User: A lone tryptophan stands out in the site on my target, a bacterial ADP-ribosylglycohydrolase family protein, or possibly one domain of it.

Target sequence: MEVCYEGSKDRQIDSNKRRACVGPVGWAFDTIEDVLVYAKCSAECTHNHPEGIKGAQATALCVLMGRKGLSKEEIRSEISARFGYNLNFTCDEIRNTYKWGGTCQDTVPQAIVAFLDGNNFEDCIRNAVSIGGDSDTIACITGSIAEAYYGVPEELYVEAFNRLTPHFKNVVTEFEEKFGNNIL

Starting minibinder, 69 residues: SSDIQKIMEYASDLAMEMMKELLSQGDDLYILIAAIAFFPKFFRRFFLFYFRLSGGDDDFRRRRRRRRH

Computed backbone of the complex, before any changes:
Amino acid sequence: MEVCYEGSKDRQIDSNKRRACVGPVGWAFDTIEDVLVYAKCSAECTHNHPEGIKGAQATALCVLMGRKGLSKEEIRSEISARFGYNLNFTCDEIRNTYKWGGTCQDTVPQAIVAFLDGNNFEDCIRNAVSIGGDSDTIACITGSIAEAYYGVPEELYVEAFNRLTPHFKNVVTEFEEKFGNNIL
Amino acid sequence: SSDIQKIMEYASDLAMEMMKELLSQGDDLYILIAAIAFFPKFFRRFFLFYFRLSGGDDDFRRRRRRRRH
Repeated sequence: MEVCYEGSKDRQIDSNKRRACVGPVGWAFDTIEDVLVYAKCSAECTHNHPEGIKGAQATALCVLMGRKGLSKEEIRSEISARFGYNLNFTCDEIRNTYKWGGTCQDTVPQAIVAFLDGNNFEDCIRNAVSIGGDSDTIACITGSIAEAYYGVPEELYVEAFNRLTPHFKNVVTEFEEKFGNNIL
Repeated sequence: SSDIQKIMEYASDLAMEMMKELLSQGDDLYILIAAIAFFPKFFRRFFLFYFRLSGGDDDFRRRRRRRRH
């Protein structure tokens, strides 16, 4: 398939979900220029569709701006101006309009709005999962941005850790005990 | 093609497998929220550590020092 018209939705969890999770680029680099360049590089290896690259760049830039302490209005304005997204909706409006098979191509704008409407990390995630459609992808994008802006409540992180299999608990524990303090 | 892309893919694959495992354990909204909370925090920390190991790291560590004065 040379070009996927609705690729991010149609590819479900493969390359497109990894593109939706480019949040670490927004942490690894400190300038808009570097974040845009490296988010594009990351997305091009998995999917070279212009809309997918734009979504990856917007997500990573939201992460940069969030961790840098920009306000939600500053984030909304910059992302709208730079990428041409309409972000002037609420989650209530999106749920009412898009429940009937809404547009899957709008995953990134929906995820950003889910973040913008939230009052804390958990609220942002609840917004994201309530929208419908490809809610797993929306929630992952929203979660990356909300983590950068609000942080993740420790009780949620611990709850997830406690439910991991012994194998995955070992992976996390060894990482956190041996290397986690070196990433501050 | 670049080290950052390989590290991203490796870290995202691992984090996604952990998230899928968590989501397979139930359909409770709280479990779903916990799983989604785990992913971005673990994923970025895991990615950044290995990004540092690959030699992309010295400028990155300086850029991250906003954690302290």

How do they fit together?

Reply: Every structure and outcome here is a computed prediction, not a measurement. The binder's second helix supplies most of the interface, with its Arg44 and Leu48 against that tryptophan, target Trp27. The first helix adds further contacts. Each mutant carries swaps in the parent, meaning the best binder so far.

User: Would a mutant with asparagine in place of Phe47 and phenylalanine in place of Arg63 be preferred over the start?

Reply: No, the start is predicted to bind far better. Binder Phe47 rests on target Pro24, while Arg63, in the third helix, has no lasting contact. The mutant cannot be placed reliably, so blaming the lost ring is only an inference.

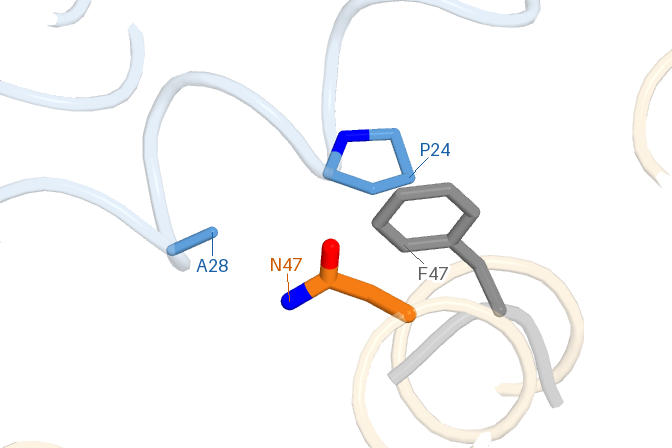
Asparagine in place of Phe47, with the old side chain gray, the new one orange, and target Pro24 and Ala28 blue. Only one of the repeated predictions is pictured each time, with dashes for its possible hydrogen bonds; the text goes by what most predictions agree on, which may be fewer bonds.

User: With methionine in place of Leu14 and serine in place of Phe39, is binding going to be worse?

Reply: Yes, far worse in the prediction. Binder Leu14 touches target Val171, and Phe39 covers target Cys21 and Cys140. A small, polar serine plausibly leaves those cysteines bare, but no trustworthy complex emerges to confirm it.

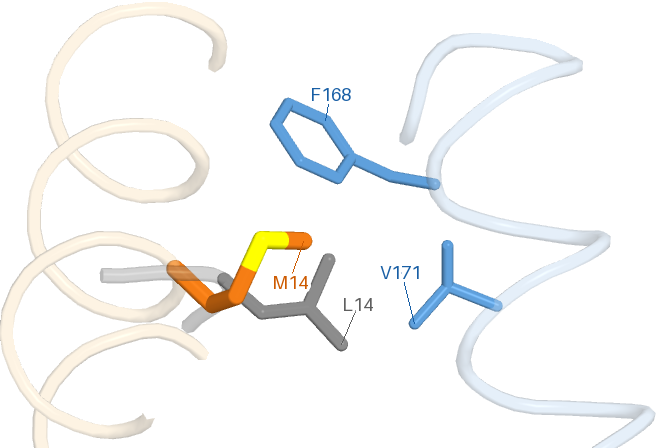
Methionine in place of Leu14, with target Phe168 and Val171.

User: Does arginine in place of Phe47, with tyrosine in place of Arg63, reduce affinity?

Reply: Yes, predicted affinity falls sharply, and the mutant's placement is uncertain. Both polar replacements for Phe47 fare badly, suggesting that target Pro24 needs a nonpolar partner, although binder position 63 changes both times too.

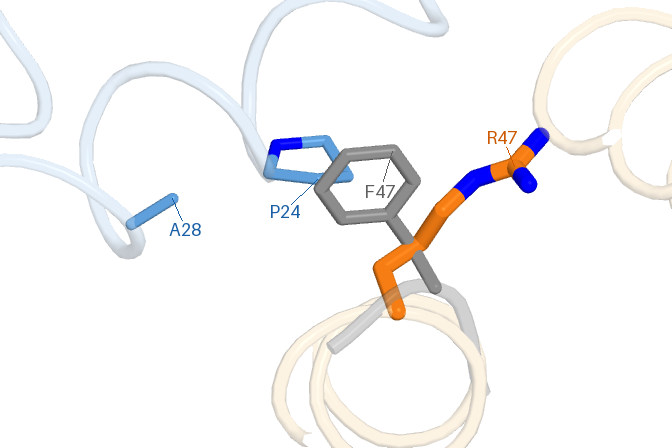
Arginine in place of Phe47, with target Pro24 and Ala28.

User: Would arginine in place of Lys41 and tyrosine in place of Phe49 tighten or loosen the grip?

Reply: Tighten it, as modelled, and this mutant becomes the parent. Binder Lys41 lies against target Val152 and Tyr157. Arginine keeps Tyr157, touches target Glu147 and forms a salt bridge with target Glu154. The tyrosine retains target Phe175 and Phe179 but drops Ile183. Arginine's longer reach may explain the gain, though neither swap appears alone.

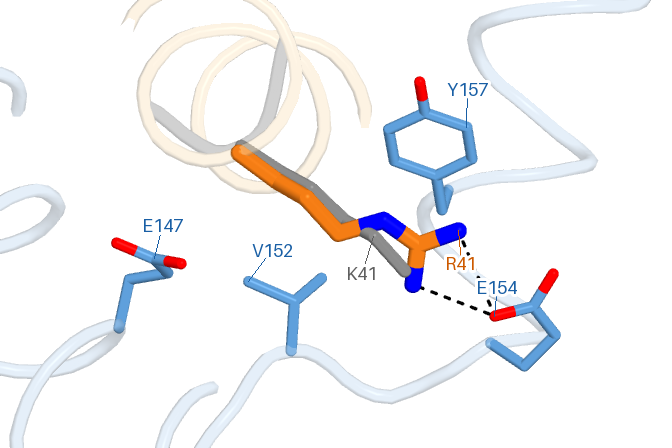
Arginine in place of Lys41, with target Glu147, Val152, Glu154 and Tyr157.

User: Good or bad for binding: glycine in place of Leu23 and valine in place of Leu48?

Reply: Very bad, by prediction, with no dependable bound arrangement. Binder Leu48 sits on target Trp27 and Ala28, while Leu23 has no regular target partner. Valine has less reach, and both new residues favor helices less than leucine, so either could contribute.

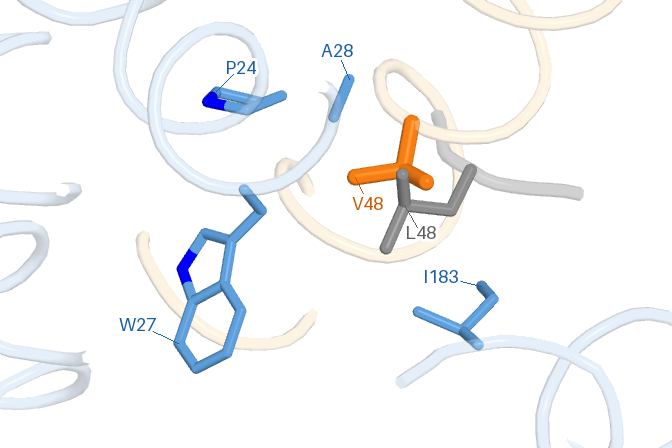
Valine in place of Leu48, with target Pro24, Trp27, Ala28 and Ile183.

User: Is the interaction likely to be reinforced by methionine in place of both Arg44 and Phe47?

Reply: No, it is expected to be severely undermined. Both original residues touch target Pro24, and Arg44 also lies on target Trp27 and pairs with Glu147. Methionine cannot form that salt bridge, a plausible cost, though the mutant's contacts are unresolved.

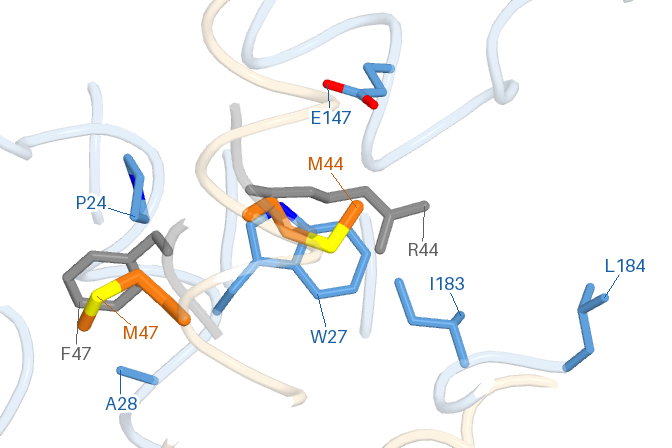
Methionine in place of Arg44 and Phe47, with target Pro24, Trp27 and Glu147.

User: Would leucine in place of Ala34 and alanine in place of Pro40 be preferred over the parent?

Reply: Yes, this mutant is predicted to bind better and becomes the parent. Binder Ala34 touches target Glu159 and Ala160; leucine keeps Glu159 and trades Ala160 for Leu156 and Arg163. Alanine at 40 keeps target Glu147 but loses Gly143. Fuller packing could help, as could removing a proline from mid-helix.

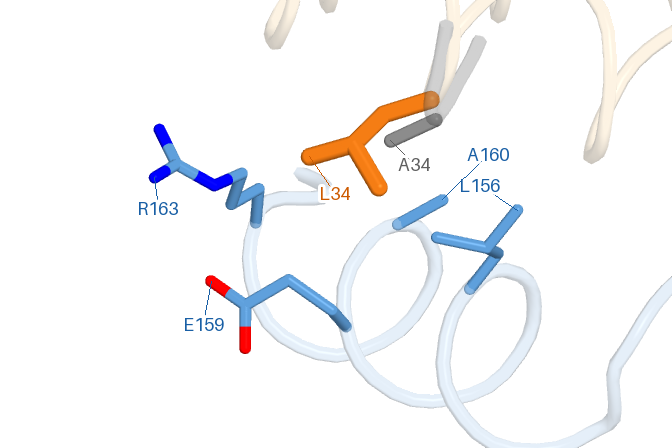
Leucine in place of Ala34, with target Leu156, Glu159, Ala160 and Arg163.

User: Is a mutant with aspartate in place of Ser12 and tyrosine in place of Leu14 going to bind worse?

Reply: Yes, it is modelled as worse. Binder position 12 exchanges contact with target Cys21 for a salt bridge to Arg18, and the tyrosine settles on target Val171, which leucine only grazes. Those gains don't explain the decline; losses elsewhere, including binder Phe42 against target Tyr157, might.

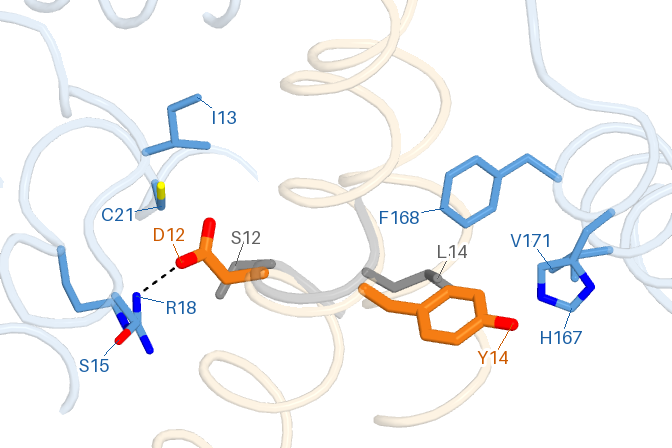
Aspartate in place of Ser12 and tyrosine in place of Leu14, with target Arg18, Cys21, Phe168 and Val171.

User: Does methionine in place of Phe38, with aspartate in place of Leu48, reduce affinity?

Reply: Yes, computed affinity drops steeply. Methionine keeps most of the ring's partners, but aspartate gives up leucine's hold on target Trp27, Ala28 and Ile183, and the binder shifts. A short, charged side chain probably suits that nonpolar patch poorly, though methionine may share the blame.

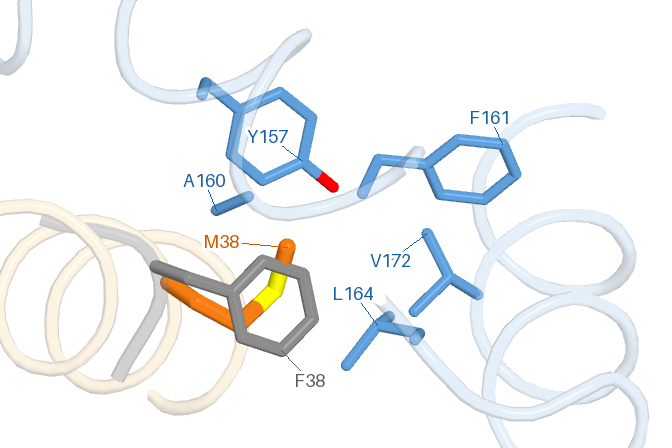
Methionine in place of Phe38, with target Tyr157, Ala160, Phe161, Leu164 and Val172.

User: Would alanine in place of Leu22 and leucine in place of Arg45 tighten or loosen the grip?

Reply: Loosen it greatly, the prediction says. Alanine loses Leu22's contacts with target Ala160, Arg163 and Leu164. Leucine at 45 keeps only target Ile183, giving up Phe175, a salt bridge to Glu176 and hydrogen bonds to the target's backbone. Either loss could be costly.

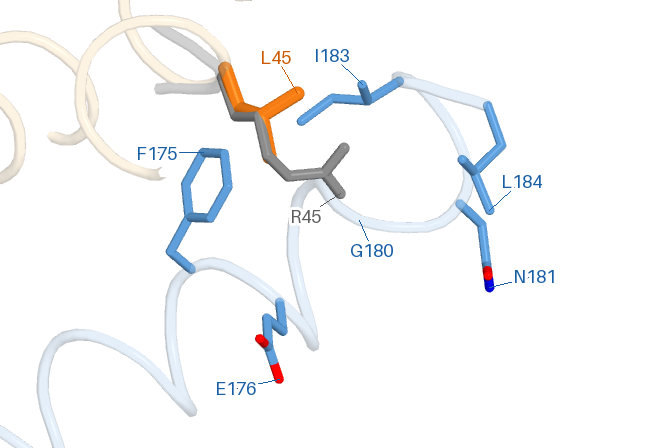
Leucine in place of Arg45, with target Phe175, Glu176, Gly180, Ile183 and Leu184.

User: Good or bad for binding: histidine in place of Phe42 and tyrosine in place of Phe46?

Reply: Bad, as computed. Histidine keeps target Tyr157 and Val172 and adds a hydrogen bond to Tyr157, but loses Phe175. Either ring at binder position 46 touches target Phe175. This largely hydrophobic surface may prefer the less polar originals.

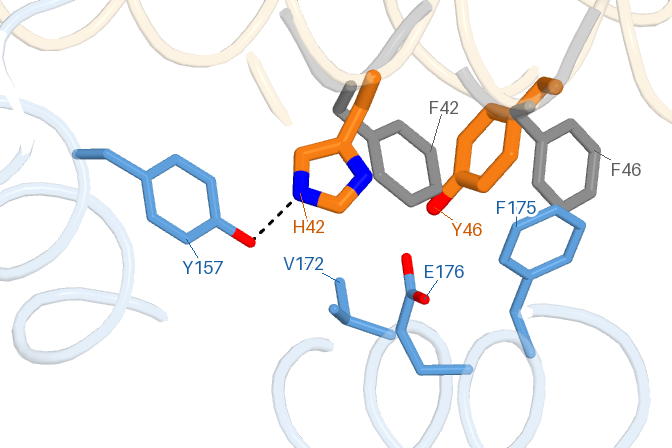
Histidine in place of Phe42 and tyrosine in place of Phe46, with target Tyr157, Val172 and Phe175.

User: Is the interaction likely to be reinforced by phenylalanine in place of Ile4 and tyrosine in place of Ile33?

Reply: Yes, reinforcement is predicted, making this the new parent. Binder Ile4 touches target Phe29 and Tyr38, whereas phenylalanine spreads across target Val25, Tyr38, Cys41 and Ser42. The tyrosine keeps target Glu122 and Ile125, adds Leu156 and hydrogen-bonds to Arg126. Both rings seem to fill available space, and their shares cannot be separated.

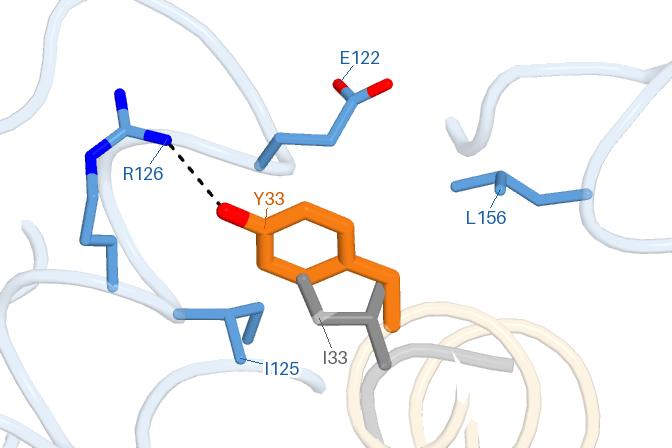
Tyrosine in place of Ile33, with target Glu122, Ile125, Arg126 and Leu156.

User: Would glutamate in place of Asp3 and aspartate in place of Glu21 be preferred over the parent?

Reply: No, neither design is predicted to bind better, so the parent stays. Binder position 3 has no stable contact either way. Binder Glu21 leans on target Thr165 and Phe168, which the shorter aspartate merely brushes, suggesting that this contact matters little.

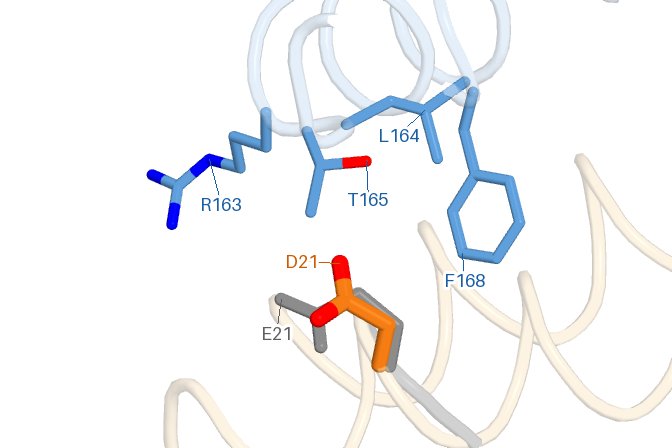
Aspartate in place of Glu21, with target Arg163, Leu164, Thr165 and Phe168.

User: With arginine in place of Gln5 and threonine in place of Ile36, is binding going to be worse?

Reply: No, modelled binding is about equal, and the parent stands. Arginine keeps target Cys41 and trades Cys45 for a salt bridge with target Glu44. Threonine holds target Ile125 and Ala139 but loses Cys140, and binder Asp13 loses its bridge to target Arg18. Gains and losses may cancel.

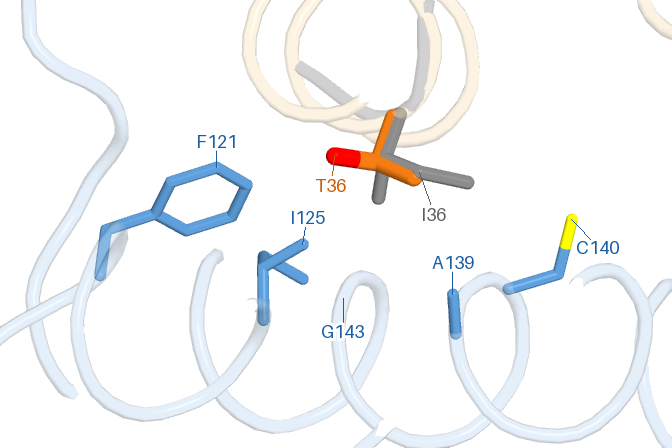
Threonine in place of Ile36, with target Ile125, Ala139 and Cys140.

User: Does aspartate in place of Glu21, now with glutamate in place of Tyr30, reduce affinity?

Reply: No, predicted affinity seems steady, and neither swap is kept. Aspartate again only skims the target, and glutamate gives up tyrosine's contact with target Leu156. Binder Gln25 and Ile31 gain contacts with target Arg163, which may compensate.

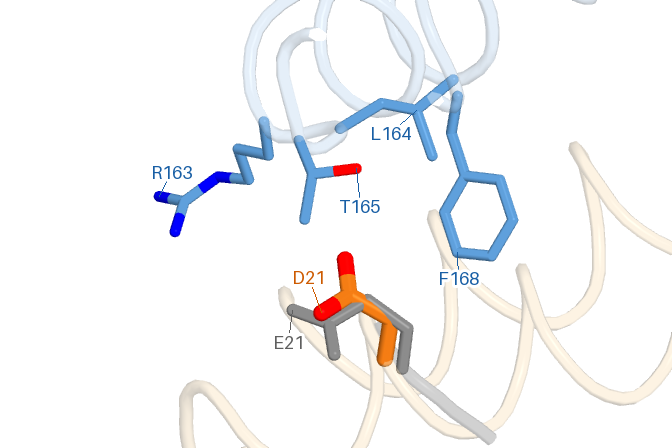
Aspartate in place of Glu21, with target Arg163, Thr165 and Phe168.

User: Would leucine in place of both Glu17 and Ile31 tighten or loosen the grip?

Reply: Likely neither, by prediction, so the parent is unchanged. Before and after, binder position 17 only grazes target Phe168, and position 31 target Arg163. Both seem too peripheral for these swaps to matter.

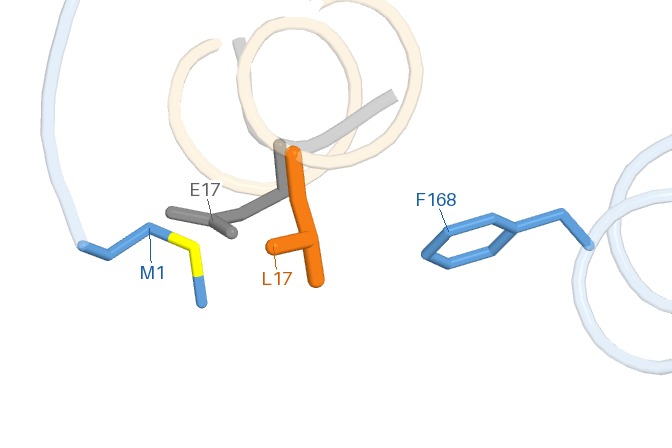
Leucine in place of Glu17, with target Met1 and Phe168.

User: Good or bad for binding: isoleucine in place of Phe39 and phenylalanine in place of Ala40?

Reply: Bad, in the prediction. Isoleucine loses Phe39's contacts with target Cys21 and Cys140. Where binder Ala40 touches target Glu147, the new ring meets target Ala20, Cys140, Gly143 and Ser144. A ring one position along apparently cannot stand in for Phe39, or is itself too bulky there.

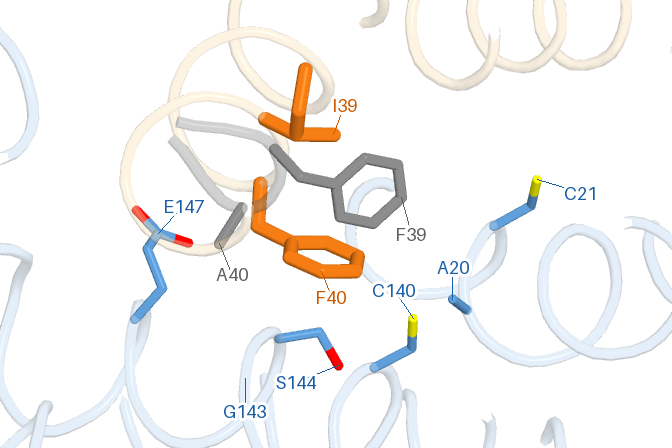
Isoleucine in place of Phe39 and phenylalanine in place of Ala40, with target Cys21, Cys140, Gly143 and Glu147.

User: Is the interaction likely to be reinforced by arginine in place of Phe38 and glutamine in place of Arg44?

Reply: No, it is predicted to be badly undermined, with no reliable docking. Binder Phe38 nestles among target Tyr157, Ala160, Leu164 and Val172, where a charge is probably unwelcome. Glutamine at 44, like methionine earlier, cannot form the salt bridge to target Glu147.

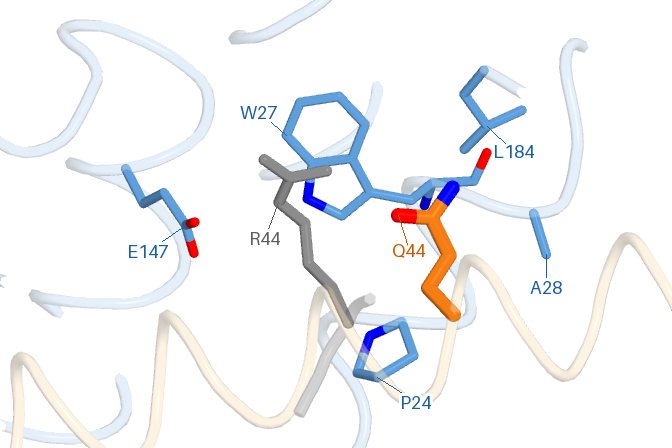
Glutamine in place of Arg44, with target Pro24, Trp27 and Glu147.

User: Which design comes out best overall?

Reply: The current parent, predicted to bind far better than the start. It carries Phe4, Tyr33, Leu34, Ala40, Arg41 and Tyr49.

Its sequence: SSDFQKIMEYASDLAMEMMKELLSQGDDLYILYLAIAFFARFFRRFFLYYFRLSGGDDDFRRRRRRRRH

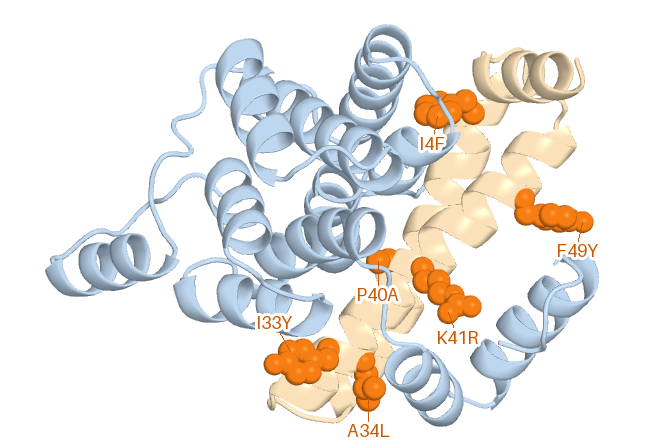
The whole final complex, with the target pale blue, the binder pale orange, and side chains that differ from the start as orange spheres.

User: So what does this target want from a binder?

Reply: The predictions favor a hydrophobic second helix with well-placed arginines, though paired swaps make each residue's role an inference. They favor binder Phe38 and Phe42 near target Tyr157 and Val172, Phe39 over target Cys21 and Cys140, Phe47 on target Pro24, and Leu48 on target Trp27. Binder Arg41, Arg44 and Arg45 pair with target Glu154, Glu147 and Glu176, respectively.

Around that core, they favor aromatic rings at binder positions 4 and 33, leucine at 22 and 34, and a small, helix-friendly alanine at 40. Positions 3, 5, 17, 21, 30, 31 and 36 tolerate the swaps tried, without gain. The predictions argue against shrinking the core's nonpolar side chains, making them polar or charged, or removing the positive charge at 44 or 45.